How does a small protein grip a surface where greasy side chains lie among charged ones? It has to cover the nonpolar patches without stranding a charge away from water. That is the problem at this site on peptidyl-tRNA hydrolase from Cloeon dipterum.

The target sequence is: MALVVRTDLQMKKGKIAAQCCHAAVGCYRQALRDTPELLAKWEMVGEPKIVLKCESELDMFDLHAKAMTLGFNTVLIRDAGHTQVAPGTVTALGVGPGEVESLVKGLKLL

Our starting binder, a 67-residue minibinder, is: RVLEQLYRSFENYDEAVIVTRRVAENLKELGDDRQSDGLFEFLEKIAGMPKSIDIMKSLFYEMFLNQ

Structure prediction before any mutation:
């Protein structure tokens, strides 16, 4: 499972962690509906996650679109407006569980 | 299926247009001209309508998901 966060929003560490949690829960809920056997295998191997960074909203939309086009389970996370970011701001993207390495290999670790 | 996941992703009108265009472009690059052309036609039709996510979702459902 890949969790991609926007670093251009200058979110503090606690908010970044919360957005990653939203993305992981969103991916889990969607995979439980759509790919339950893949999800179970991912759980069995210890729920592996990688956290990556993205520096723009457009780059995140491009990645989200590419993930959907290639058939990955994916979820886009919007902030509810509890912090300095505007309500509905796209903050994070979840992809997987699955073999996401080819999709994200060009991205940098957070 | 890409169309169903795209439909479920629709929350904000301007963002949905951006993402839909990128999916159409990606499908074109992969050689899926049928789905790509369908999505470009959808984007052209929605551009002539009021900016509403509800209108966008209704048209998308009718064009692609109505069985």

Every structure and outcome here is a computed prediction, not a laboratory measurement.

The binder's first helix meets target M68, and its second runs along target F61, A65 and T69. Salt bridges join binder R8 to target D34, binder R22 to target D62, and binder E11 and E15 to target R78. Mutations are always in the binder, and each design is compared with the baseline, the best so far.

How should we categorise R8D/S9T/R22N/L27Q? As strongly affinity-reducing, by prediction. Binder T9 gains contact with target H64 and M68, but replacing the arginines removes the salt bridges to target D34 and D62, and Q27 only grazes target T69. Those losses plausibly outweigh the gain.

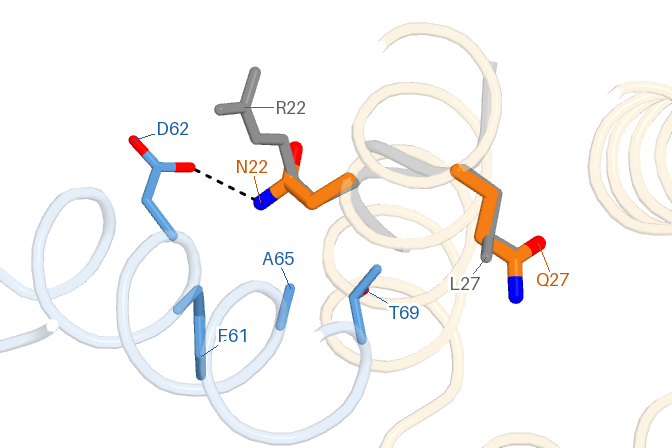
R22N and L27Q beside target F61, D62, A65 and T69, with old side chains gray, new ones orange and target residues blue. Only one of the repeated predictions is pictured each time, with dashes for its possible hydrogen bonds; the text counts only contacts that most of the models share.

Is E15M/I18D/R22K predicted to strengthen or weaken binding? To weaken it. Binder K22 keeps the bridge to target D62. M15 lies against target F61, L76 and R78 but cannot pair with the arginine's charge, while D18 largely gives up isoleucine's contact with that phenylalanine. Either could be costly.

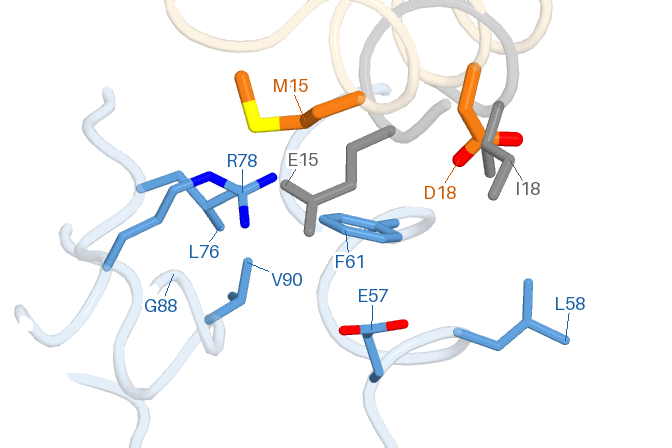
E15M and I18D near target F61, L76 and R78.

In the model, does R8Y/E15L/N26K/L27Y tighten or loosen the complex? It loosens it greatly. No reliable placement emerges, so we cannot read new contacts. We can only note that binder positions 8 and 15 lose the charges that paired with target D34 and R78.

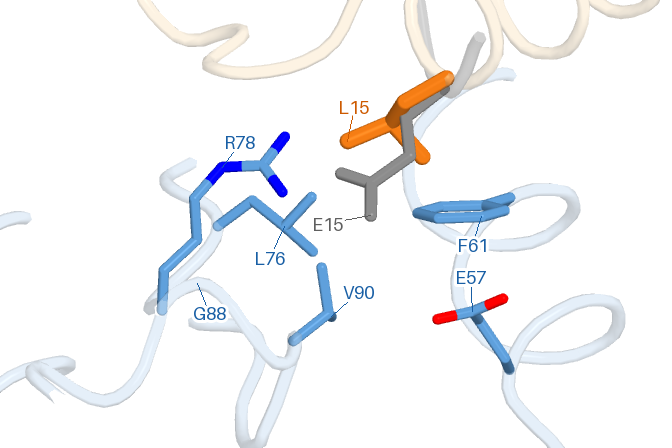
E15L, overlaid on the baseline's pose, near target F61, L76 and R78.

Would you expect E15P/V19Y/N26Q/L30F to improve, impair or maintain binding? It likely impairs it severely, and the pose is uncertain. Proline may disturb the binder's second helix, and tyrosine may be too large where V19 met target F61 and A65.

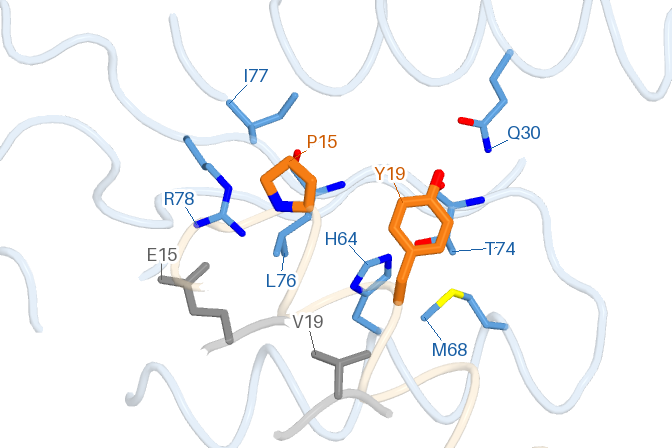
V19Y and E15P, overlaid on the baseline's pose, with target H64, M68, L76 and R78.

What's the verdict on L6E/E11A/R22Y/L30I? Very unfavourable for predicted binding, with no trustworthy pose. The mutations put a charge where binder L6 touched target M68, and remove partners of target R78 and D62. We cannot apportion the blame.

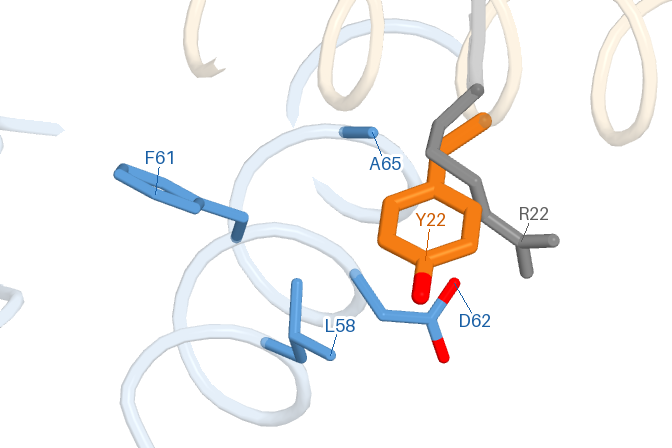
R22Y near target L58, F61, D62 and A65.

Where does Q5T/E15S/N26K/L27K belong? Among the strongly affinity-reducing predictions. Docking is uncertain, but threonine may be too short to copy binder Q5's hydrogen bonds to the target backbone at F72 and T74. Serine also lacks E15's charge, and lysines replace the binder's contacts with target T69.

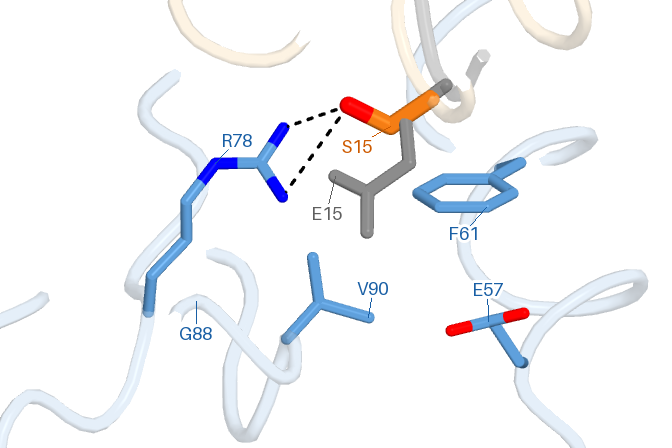
E15S near target E57, F61 and R78.

Should V2F/E15W/V23L/L27T strengthen or weaken binding? It is predicted to weaken it sharply, leaving no dependable pose. Larger side chains replace the binder valines that met target M68 and A65, so crowding is possible, and the E15 charge goes again.

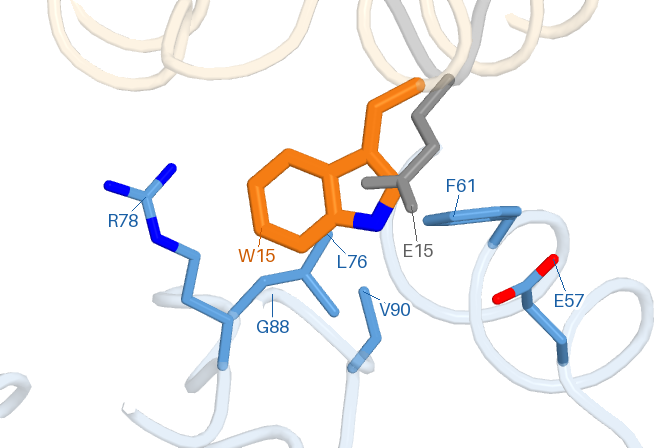
E15W near target F61, L76 and R78.

Does S9M/E15H/L27F/L30F tighten or loosen the modelled complex? It loosens it. Binder M9 reaches target H64, F27 keeps target T69, and F30 settles against target T69 and L70. H15 hydrogen-bonds to target R78, but perhaps that and the extra packing cannot replace a salt bridge.

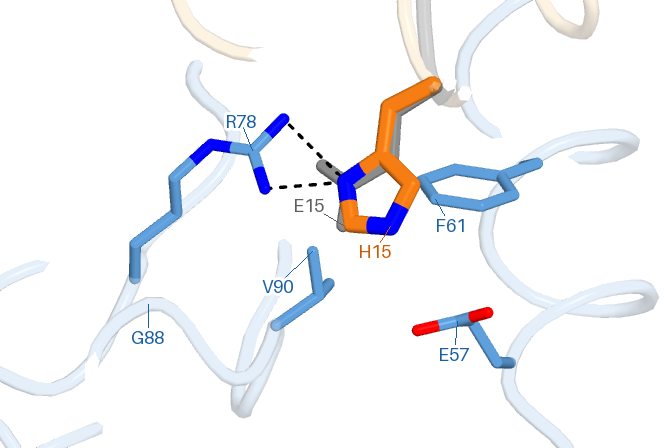
E15H near target E57, F61 and R78.

Does F10Q/E11Y/R22S/I46A improve, impair or maintain binding? It likely improves it, and becomes the baseline. In the binder's loop, Y11 trades a salt bridge with target R78 for a hydrogen bond to target H64 and packing against H64 and L76. Tyrosine suits such a mixed patch, offering both a ring and a hydroxyl.

Binder Q10 adds a backbone hydrogen bond with target R78, S22 hydrogen-bonds to target D62 in place of the old bridge, and A46 makes no lasting contact. The gain belongs to the whole set, and comes despite binder Q5 losing its backbone bonds.

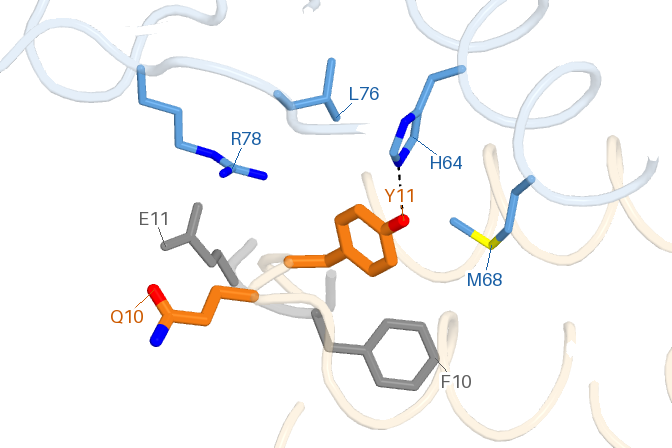
E11Y and F10Q with target H64, M68, L76 and R78.

What do we make of R1Q/S9T/S58A? Favourable: predicted binding improves, and we carry all three forward. Binder T9 now rests against target L76, perhaps helped by its extra methyl group, and binder V2 picks up target T69. Q1 gives up a hydrogen bond to the backbone of target G71, while binder A58 stays clear of the target.

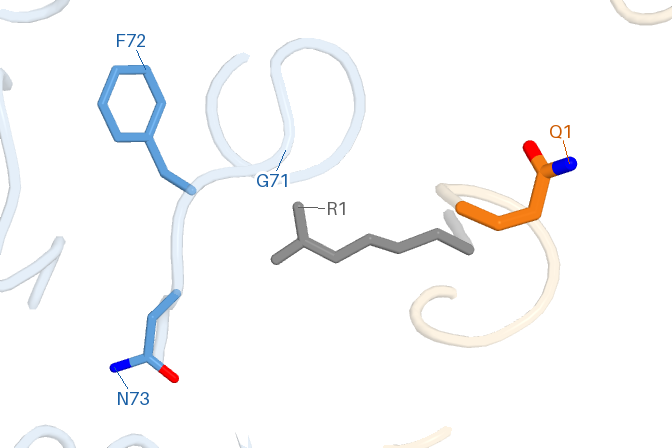
R1Q near target G71, F72 and N73.

How would you classify T9S/Q10F/S22A? As about affinity-neutral in the prediction, so the baseline stays. Binder position 9 lets go of target L76, positions 10 and 22 lose their hydrogen bonds to target R78 and D62, and Y11 shifts from target H64 toward R78. Apparently none of the lost contacts is indispensable.

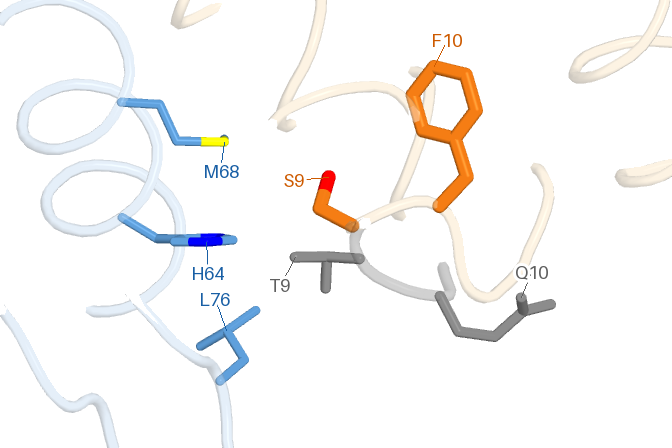
T9S and Q10F near target H64, M68 and L76.

Is T9S/Q10F/S22G/N26V expected to strengthen or weaken binding? To weaken it. Two mutations repeat the previous design, which points toward the other two. Binder V26 touches target K66 and T69, and G22 only skims target A65, but both residues are poor helix formers. The bridge from binder R8 to target D34 also disappears.

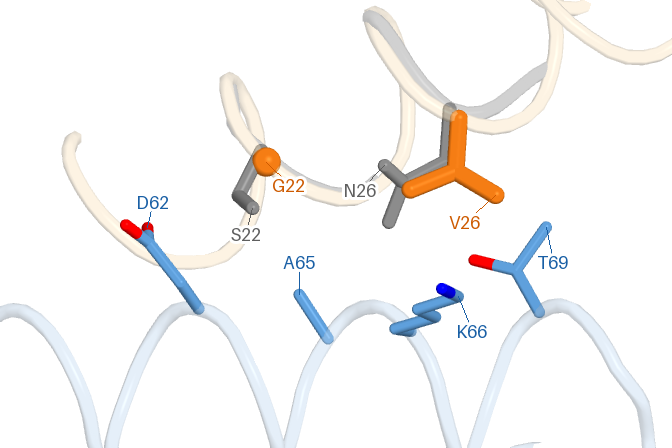
N26V and S22G near target D62, A65, K66 and T69.

Is the modelled complex tighter or looser with Q5R/Q10F/E15H/V23A? Much looser. Binder R5 gains a hydrogen bond to the backbone of target F72, but H15 keeps only target F61, A23 scarcely reaches target A65, and binder R8 loses target D34. Since Q10F appeared in a neutral design, suspicion falls mainly on the other mutations.

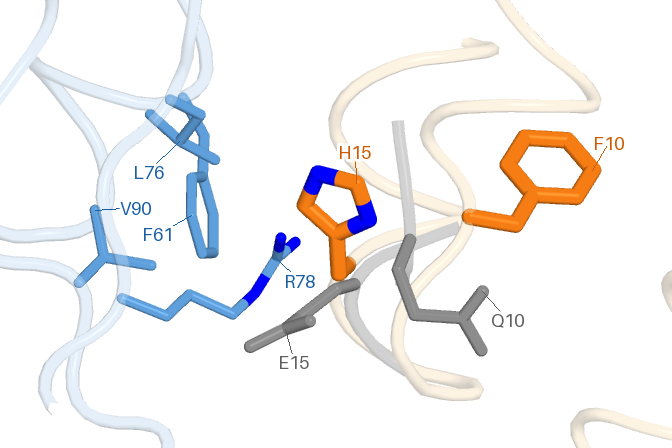
E15H and Q10F near target F61, L76 and R78.

What is your estimate for L6F/N12S/T20A/S52D? It likely improves binding, and becomes the baseline. Binder F6 touches target M68 less than leucine did, and the other three make no lasting contact, so direct contacts don't explain the gain. The effect may be indirect: binder Q5 recovers its bonds to the target backbone at F72 and T74, and adds one to the T74 side chain.

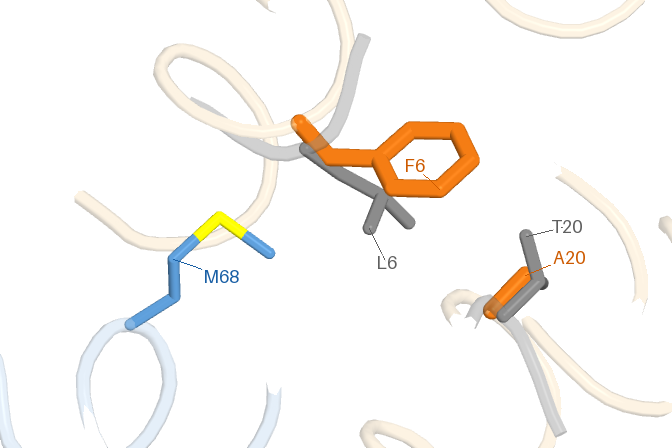
L6F and T20A, with target M68.

And the verdict on F6L/S12E/S22N? Unfavourable, with weaker predicted binding. Binder L6 regains target M68, E12 brushes target R78, and N22 keeps the hydrogen bond to target D62. Binder Q5, however, loses its bonds to target T74, which may matter more than the restored packing.

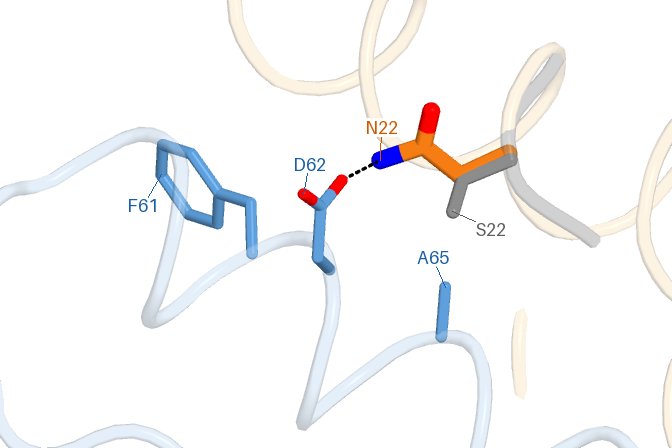
S22N near target F61, D62 and A65.

Which category fits Q5E/T9N/E15Y/S22M? Strongly affinity-reducing, the prediction says, with no credible pose. Unlike binder Q5, a charged glutamate side chain cannot donate hydrogen bonds. Y15 cannot form the salt bridge to target R78, and M22 lacks serine's hydroxyl for target D62.

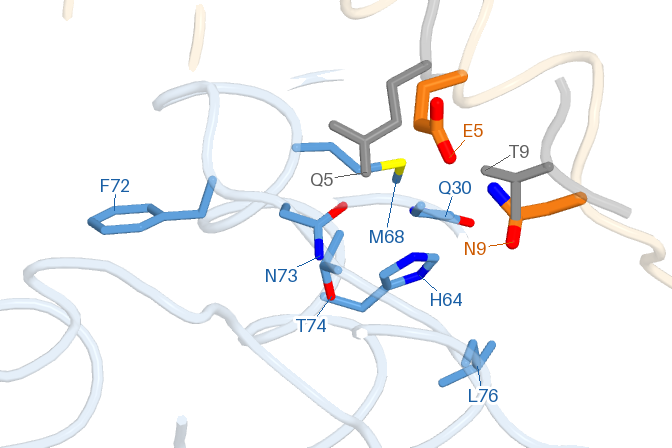
Q5E and T9N near target H64, M68, F72 and T74.

Will Q10M/Y11L/L30M strengthen or weaken predicted binding? It weakens it greatly. Binder M30 gains target L70, but M10 loses the backbone bond with target R78, and L11 leans on that arginine instead of target H64 and L76. Binder Q5 again loses its bonds to target T74. Because position 10 tolerated change earlier, removing the tyrosine is a reasonable, though unproven, suspect.

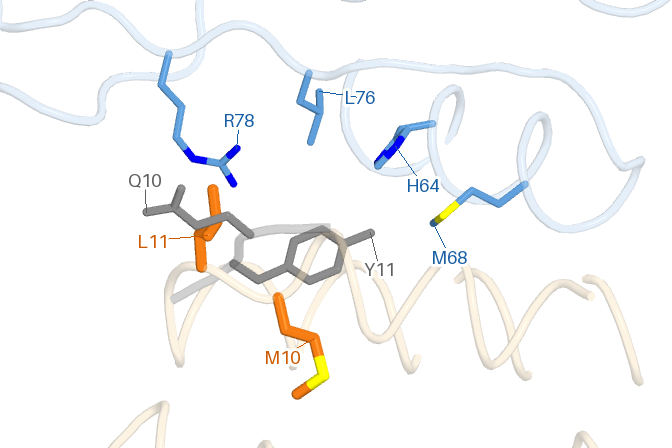
Y11L and Q10M with target H64, M68, L76 and R78.

The best design overall therefore combines F10Q/E11Y/R22S/I46A, R1Q/S9T/S58A and L6F/N12S/T20A/S52D. It is predicted to bind far better than the start, with a confidently modelled interface.

Its sequence is: QVLEQFYRTQYSYDEAVIVARSVAENLKELGDDRQSDGLFEFLEKAAGMPKDIDIMKALFYEMFLNQ

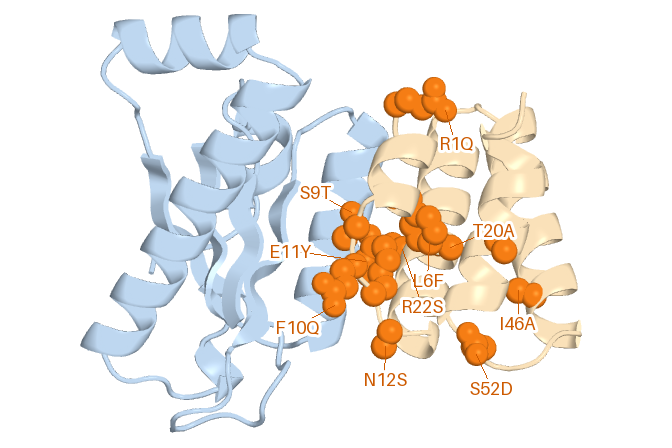
The final complex, with the target pale blue, the binder pale orange and side chains that differ from the start as orange spheres.

So what does this target want? Remembering that no mutation was tested alone, the predictions favor glutamate at binder position 15, lying against target F61 and pairing with R78; every design that replaced it fared worse. They favor tyrosine at 11 for target H64 and L76, glutamine at 5 for hydrogen bonds to target F72 and T74, and arginine at 8 for target D34. Position 22 can be small, with serine reaching target D62 and alanine apparently tolerated.

Around these polar contacts, the predictions favor modest nonpolar side chains: binder V2 on target M68 and T69, V19 on target F61 and H64, V23 on target A65, and L27 beside N26 on target T69. They disfavor designs that add bulk at those valines, put polar residues at 27, or place proline or glycine in the second helix. Extra packing repeatedly fails to rescue designs that give up a well-placed salt bridge or hydrogen bond.